The target was a TIGR03067 domain-containing protein from Desulfobacterales.

Target sequence: MKRNVILAAVCVFCLMTTAYSGEAIGADNIKDMLLRPGGWLVEWRGNSSGVLDFIFEDRGENIVVKIHNAAWNQSCERNVTIIEDTVNLDGCNDTGITLRYDPDDKEFPFKGESPNVNYKLKAK

Starting minibinder sequence: SEEEEKLYNEIIDRANFLGFDNGLSADEIAEAAEVEGLSEEALIERLEGLFNELQKADGDEEKKREIQKEIRITLHVLKEAHKAREAAQ

Co-folded model of the target and the binder:
């Protein structure tokens, strides 16, 4: 009788813990990761390859990413939309960049794509 | 040549960085004639100038829209010229 009560309490605790764990990869967790103060070093590969700097900022009503390519001395800002494990970077001009969280890659936790370009994000 | 392909690939990578693809409106297609006579080298130089002008136009939305349109048109013509050259080889 006493063990059944303890088992039921453990099961309730496990369900509550599982619920929190199930949201560990949610949009708020992704947002907090992206907003890190040091920003991101981004390795891109298209027709050639290079690096970019991404700095995410929370502007209250929206999140933006400031993107800078030092090799070309060019920058743009994109609007950030986070849905589950997917991060959409839109704005600049016509096409966007889509990032996905990769929990199995500690060095490059975000990987992305746009037409003809792949991206890997490393914490800076 | 290998050098020509390198320059083409680099300008395409710059366009991709800025988020351009080659979707044109009917009006923009009609305007393409102004640049269709240019060599690939001239089109690349034009794009480089337009990318620099776009960055300088920050804060002037009407000017930015005009430059963006010129970029889309010039990029379209460049891609078509490159595709035609590749098909002729």

All structures and binding outcomes described here were predicted by computer, and none was measured in the laboratory.

## Candidate 1: Asp21 to Ala

Binder Asp21, in the loop after helix 1, rested against target Thr95. Changing it to Ala was predicted to boost binding, and this candidate became the template, the design on which further changes were made. Ala21 lay against target Asp94 and hydrogen-bonded to it through its own backbone. Removing a negative charge near that acidic residue probably relieved repulsion.

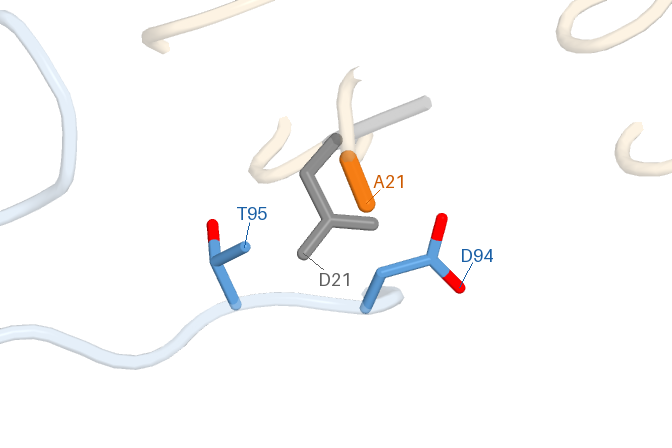
Asp21 to Ala, with the old side chain in gray, the new one in orange, and target Asp94 and Thr95 in blue. Here and below, any dashes link polar atoms that lie close in one sampled model; the text follows the consensus of the predictions, so the two can differ.

## Candidate 2: Phe17 to Leu

In binder helix 1, Phe17 touched target Leu52, Ile67, Asn69, Trp72, Gln74 and Ser75. With Leu in its place, predicted affinity rose sharply, and the change joined the template. Leu17 kept target Trp72 but otherwise switched partners, to Trp44, Val117 and Tyr119. Binder Asp13 lost contact with target Trp72, as did binder Asn16 with target Val117. The smaller, branched side chain apparently fitted a largely aromatic patch, where burying nonpolar surface could outweigh those losses.

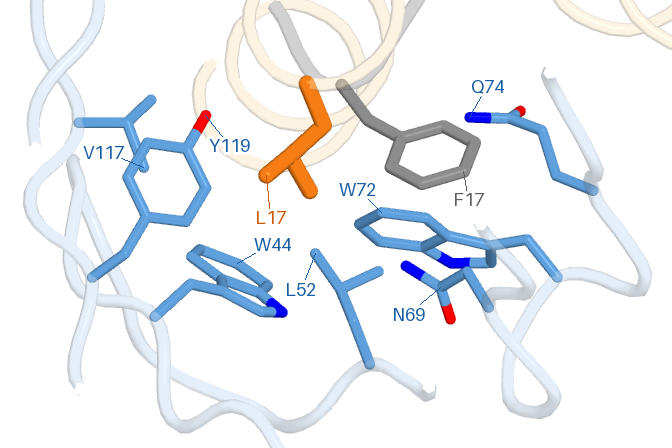
Phe17 to Leu among target Trp44, Leu52, Asn69, Trp72, Gln74, Val117 and Tyr119.

## Candidate 3: Asn22 to Lys

Asn22, in the binder loop, sat against target Asp94. Replacing it with Lys was predicted to be harmless but no help, so the template kept Asn. Lys22 also touched Asp94, without forming a salt bridge. Opposite charges can lie close together and gain little, especially when water screens them, as may have happened here.

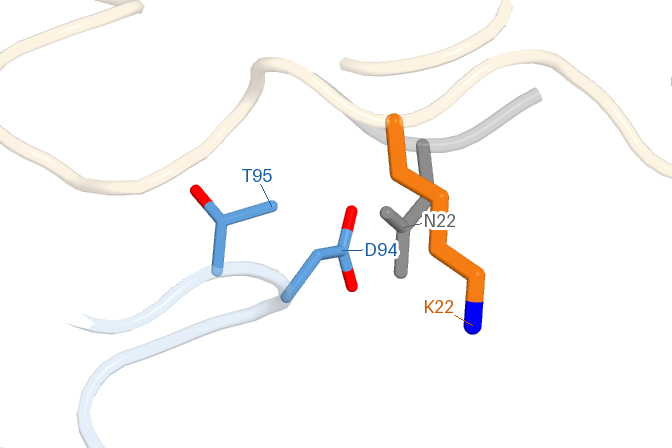
Asn22 to Lys beside target Asp94 and Thr95.

## Candidate 4: Ile29 to Lys

Ile29, in binder helix 2, had no consistent contact with the target. The change to Lys was computed to be favorable and was carried forward. Lys29 made no lasting contact either, so the interface did not explain the gain. An indirect effect on the binder's fold or overall charge was possible.

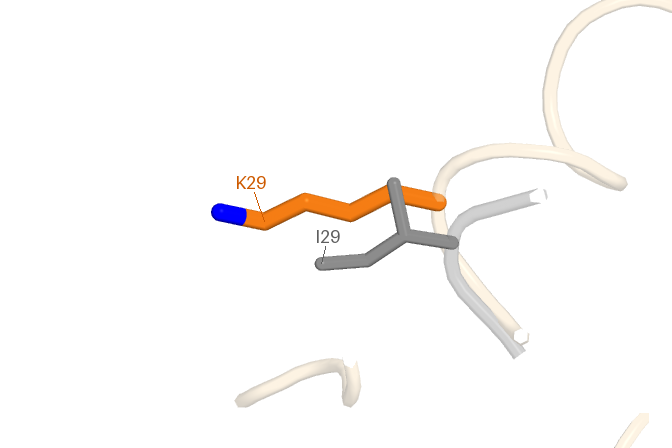
Ile29 to Lys, with no target residue near enough to be drawn.

## Candidate 5: Leu17 to Phe

Binder Leu17 nestled among target Trp44, Trp72, Val117 and Tyr119. Restoring Phe, now with Lys29 present, was predicted to diminish binding greatly, and Leu stayed. The ring returned to target Leu52, Ile67, Asn69, Trp72 and Gln74, while binder Asp13 regained its contact with Trp72. This mirrored the earlier result and suggested that the surface reached from position 17 mattered more than sheer bulk.

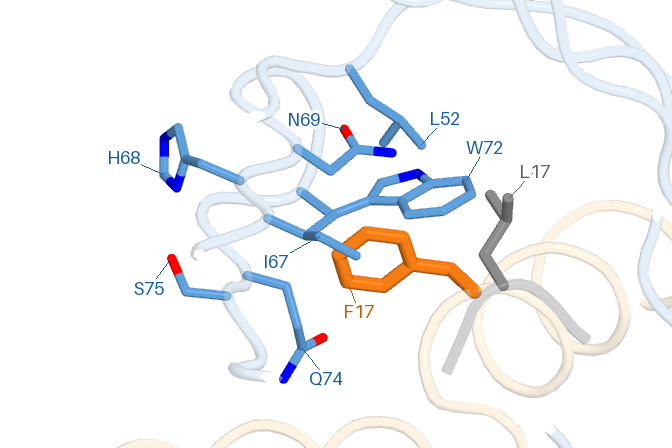
Leu17 to Phe near target Leu52, Ile67, Asn69, Trp72 and Gln74.

## Candidate 6: Asn9 to Asp

Asn9, in binder helix 1, leaned on target Asn47. Predicted affinity held steady when it became Asp, and the template was unchanged. Asp9, similar in shape but negatively charged, made the same contact, which suggested that this spot was largely indifferent to the added charge.

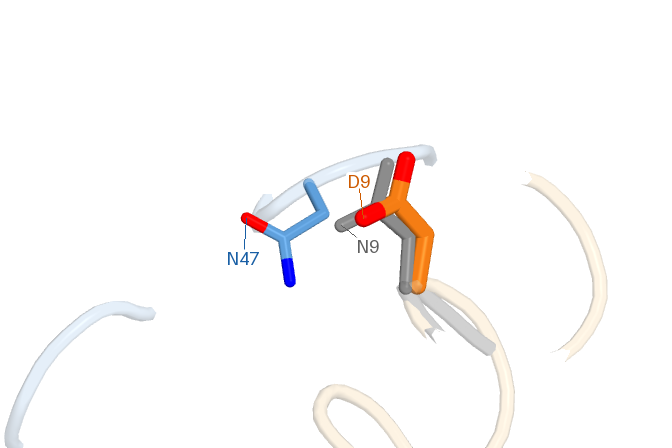
Asn9 to Asp next to target Asn47.

## Candidate 7: Phe20 to Gly

Phe20, in the binder loop, lay against target Asn93. Changing it to Gly was expected to reduce affinity severely, and the candidate was set aside. The binder could not be placed reliably on the target, leaving no contacts to interpret. Gly removes the side chain and frees the backbone, so both packing and loop shape may have suffered.

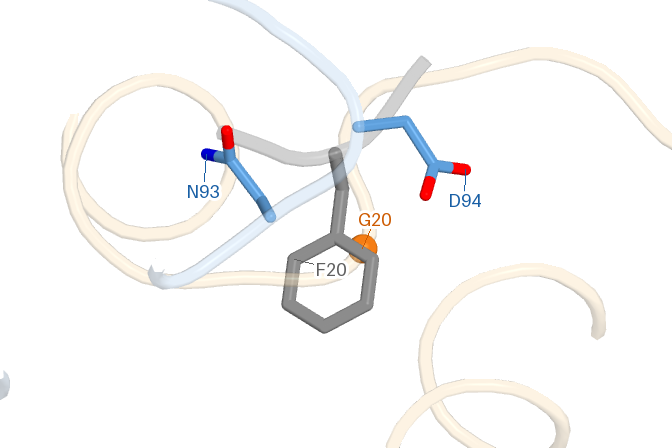
Phe20 to Gly alongside target Asn93 and Asp94.

## Candidate 8: Arg72 to His

From binder helix 4, Arg72 formed a salt bridge with target Asp94. His at this position was computed to be unfavorable, so Arg remained. His72 touched Asp94 and hydrogen-bonded to it, but the salt bridge was gone, as was a hydrogen bond from the backbone of binder Phe51 to target Gln74. Being shorter and mostly uncharged, His was probably a poorer partner for the carboxylate.

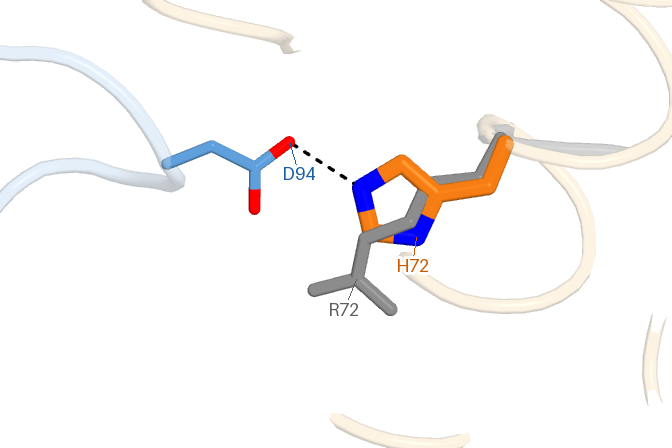
Arg72 to His with target Asp94.

## Candidate 9: Phe51 to Met

Phe51, in binder helix 3, used its backbone to hydrogen-bond to target Gln74. The change to Met was computed to be neutral and was not adopted. Met51 only grazed Gln74, suggesting that neither the aromatic ring nor that hydrogen bond contributed much by itself.

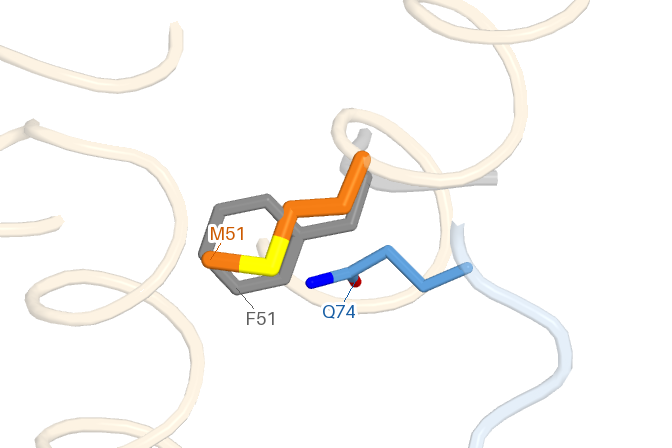
Phe51 to Met near target Gln74.

## Candidate 10: Gly19 to Thr

Gly19, in the binder loop, hydrogen-bonded backbone to backbone with target Asp94 and Thr95, and also to the Thr95 side chain. Introducing Thr was predicted to be very harmful, and the template retained Gly. No trustworthy bound arrangement emerged. Backbone pairing requires a close approach, and a side chain here may have crowded the target or distorted the loop.

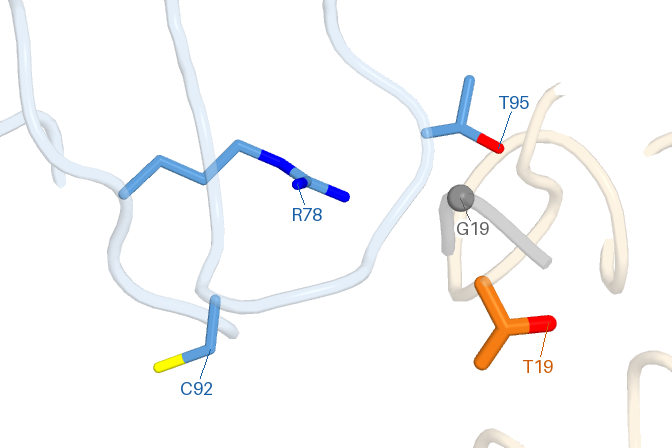
Gly19 to Thr amid target Arg78, Cys92 and Thr95.

## Candidate 11: Asp13 to Ser

Asp13, in binder helix 1, touched target Trp44 and Asn47 and hydrogen-bonded to the backbones and side chains of Asn47 and Ser48. Substituting Ser left predicted affinity about the same, and Asp stayed. Ser13 preserved the Trp44 contact and the bonds to the target backbone, but not those to the side chains. Target Asn47 also gained a hydrogen bond with binder Asn9 and a contact with binder Ile12. The negative charge thus seemed dispensable, although these neighbors may have compensated.

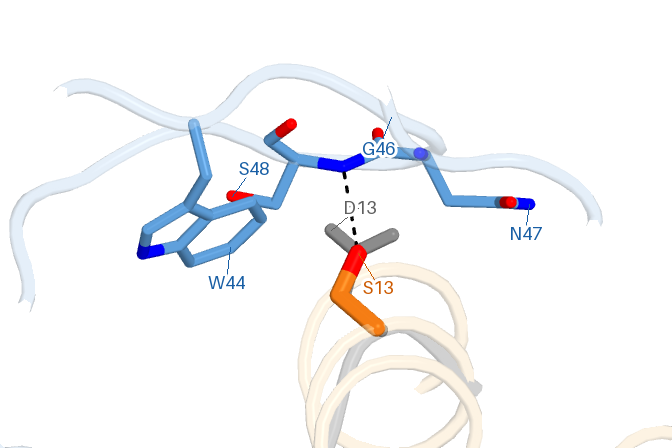
Asp13 to Ser beside target Trp44, Gly46, Asn47 and Ser48.

## Candidate 12: Phe20 to Leu

The binder's Phe20, whose ring met target Asn93, was changed to Leu. Predicted affinity fell, and Phe was kept. Leu20 still touched Asn93, while binder Arg14 newly pressed against target Gln74 and binder Asn22 hydrogen-bonded to target Asp94, so the contacts did not account for the loss. Taken with the larger penalty for Gly, the result suggested that the bulky ring helped to shape the loop.

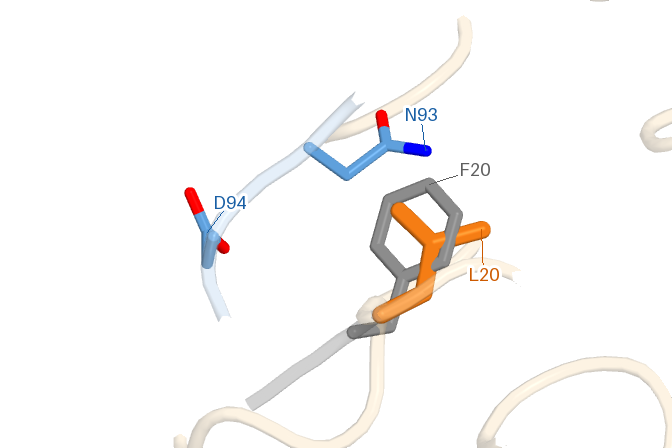
Phe20 to Leu with target Asn93 and Asp94.

## Candidate 13: Arg14 to Tyr

Arg14, in binder helix 1, lay against target Trp72 and hydrogen-bonded to target Gln74. The change to Tyr was computed to be strongly unfavorable and was dropped. Tyr14 kept those interactions and added packing against target Asn69 and Gln74. Binder Ile11 and Asp13 gained contacts with target Trp72 and Gly46, respectively, and the backbone of binder Leu17 hydrogen-bonded to target Arg78. However, binder Leu17 lost target Trp72, and binder Leu18 lost target Gln74. The rigid ring may have shifted the helix, trading valuable leucine packing for less useful contacts.

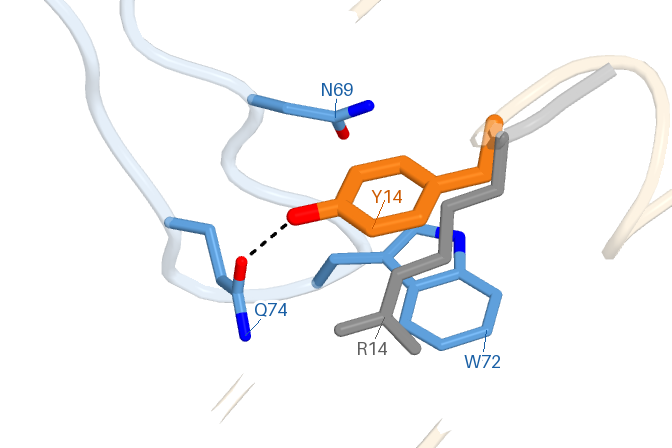
Arg14 to Tyr near target Asn69, Trp72 and Gln74.

## Candidate 14: Ala21 to Gln

In the current template, binder Ala21 only brushed target Thr95. Changing it to Gln was expected neither to enhance nor to reduce affinity, and Ala remained. Gln21 made just glancing contact with target Asp94 and Thr95. The similar showing of two uncharged residues supported the idea that the earlier gain came from removing Asp.

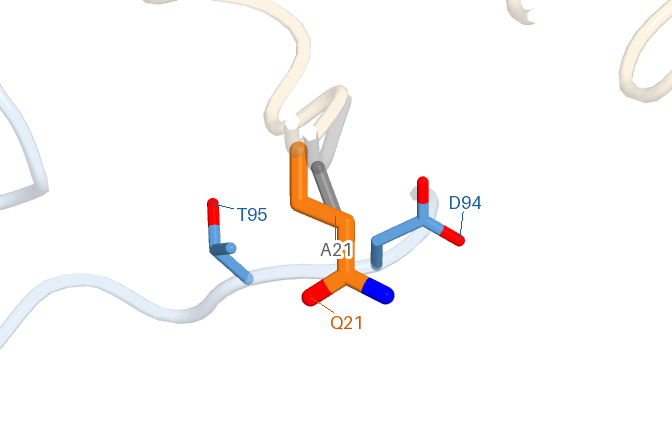
Ala21 to Gln alongside target Asp94 and Thr95.

## Candidate 15: Arg14 to Ser

Ser replaced binder Arg14, the partner of target Trp72 and Gln74. Predicted affinity fell steeply, leaving the template as it was. The modelled complex was too uncertain to reveal new contacts, but Ser was probably too short to reach those partners. Together with the Tyr result, this pointed to a need for Arg's combination of length, flexibility and charge.

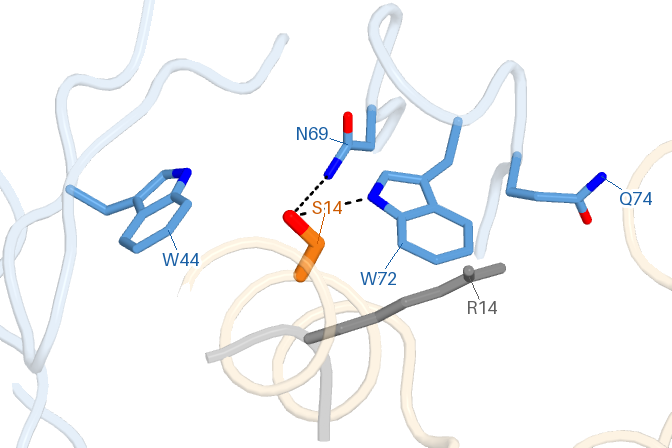
Arg14 to Ser with target Trp44, Asn69, Trp72 and Gln74.

## Candidate 16: Gly19 to His

Binder Gly19, paired with the backbone of target Asp94 and Thr95, became His. This was predicted to diminish binding markedly, and Gly stayed. His19 kept the backbone bonds, hydrogen-bonded to target Arg78 and Tyr119, and touched Arg78, Thr95 and Ile97. Meanwhile, binder Leu17 lost target Tyr119, and binder Phe51 lost its bond to target Gln74. Making room for the ring may have cost more than its contacts returned.

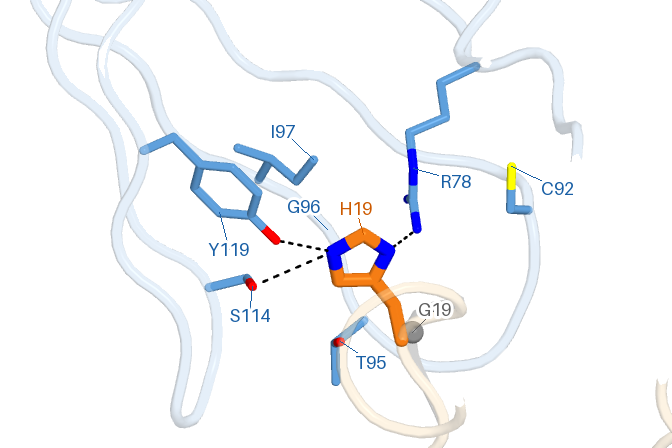
Gly19 to His among target Arg78, Thr95, Ile97 and Tyr119.

## Candidate 17: Gly19 to Arg

Arg was placed at binder Gly19, whose backbone met target Asp94 and Thr95. The change was computed to be highly unfavorable and was not kept. Arg19 maintained the backbone pairing and lay along target Thr95, Gly96 and Ile97, but lost the bond to the Thr95 side chain. Target Gln74 gained packing from binder Arg14 and lost its bond to binder Phe51. With Thr, His and Arg all faring poorly, the position likely depended on Gly's small size or backbone freedom.

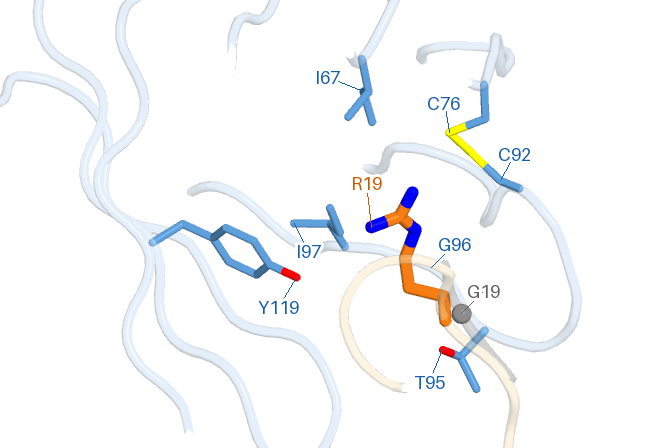
Gly19 to Arg near target Thr95, Gly96, Ile97 and Tyr119.

## Candidate 18: Asp13 to Asn

Binder Asp13, which touched target Trp44 and hydrogen-bonded to target Asn47 and Ser48, was changed to its amide counterpart, Asn. This was expected to reduce affinity greatly, so Asp remained. Asn13 still touched Trp44 and Asn47 and bonded to the Asn47 backbone and Ser48 side chain, while binder Asn9 gained a hydrogen bond to Asn47. Position 13 no longer bonded to the Asn47 side chain or Ser48 backbone. Because uncharged Ser had been tolerated, charge alone was an unlikely explanation. A better one was loss of the Ser48 backbone bond, which both Asp and Ser had made.

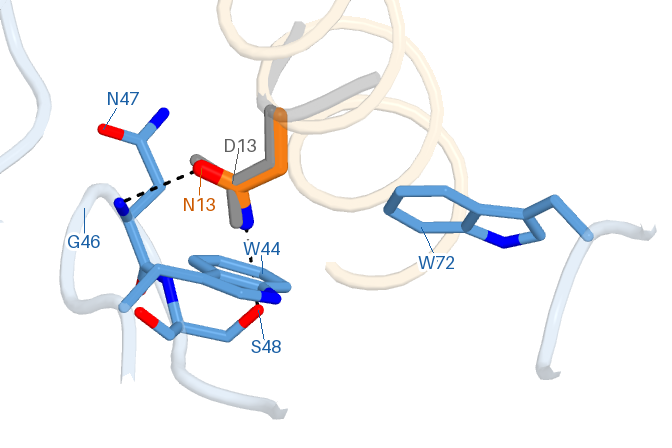
Asp13 to Asn beside target Trp44, Gly46, Asn47, Ser48 and Trp72.

## The resulting design

The best design carried Asp21 to Ala, Phe17 to Leu and Ile29 to Lys. Its predicted binding was far better than that of the starting binder, and its interface was modelled with confidence.

Final sequence: SEEEEKLYNEIIDRANLLGFANGLSADEKAEAAEVEGLSEEALIERLEGLFNELQKADGDEEKKREIQKEIRITLHVLKEAHKAREAAQ

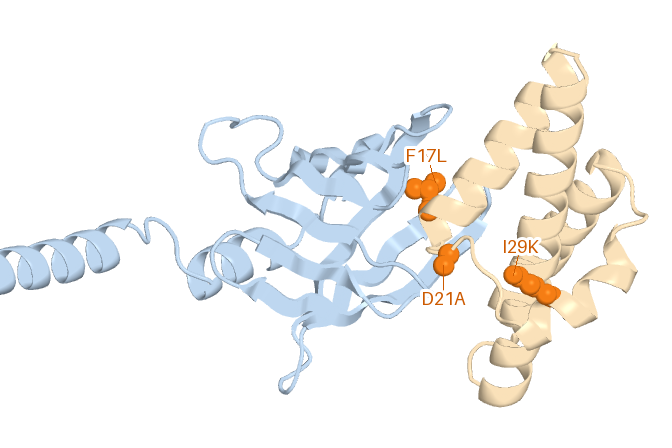
The whole final complex, with the target in pale blue, the binder in pale orange, and side chains that differ from the start as orange spheres.

## What the predictions favored

Along binder helix 1, the predictions favored Leu over Phe at position 17, against target Trp44, Trp72, Val117 and Tyr119. They preferred a long, flexible Arg at 14, reaching target Trp72 and Gln74, and Asp or Ser at 13, hydrogen-bonded to the backbones of both target Asn47 and Ser48.

In the binder loop, they favored Gly at 19 for backbone pairing with target Asp94 and Thr95, a large aromatic Phe at 20 against target Asn93, and an uncharged residue at 21. Binder Arg72 was preferred as the salt-bridge partner of target Asp94, and binder Lys29 helped without steady contact. Binder Leu18, Gln55 and Gln68 also met the target but were never varied, while positions 9, 22 and 51 each tolerated the change tried.

The predictions argued against a side chain at binder position 19, a smaller residue at 20, Asp at 21, Asn at 13, Tyr or Ser at 14, and His at 72. They also cautioned against pursuing extra contacts at the expense of the existing leucine packing and backbone hydrogen bonds.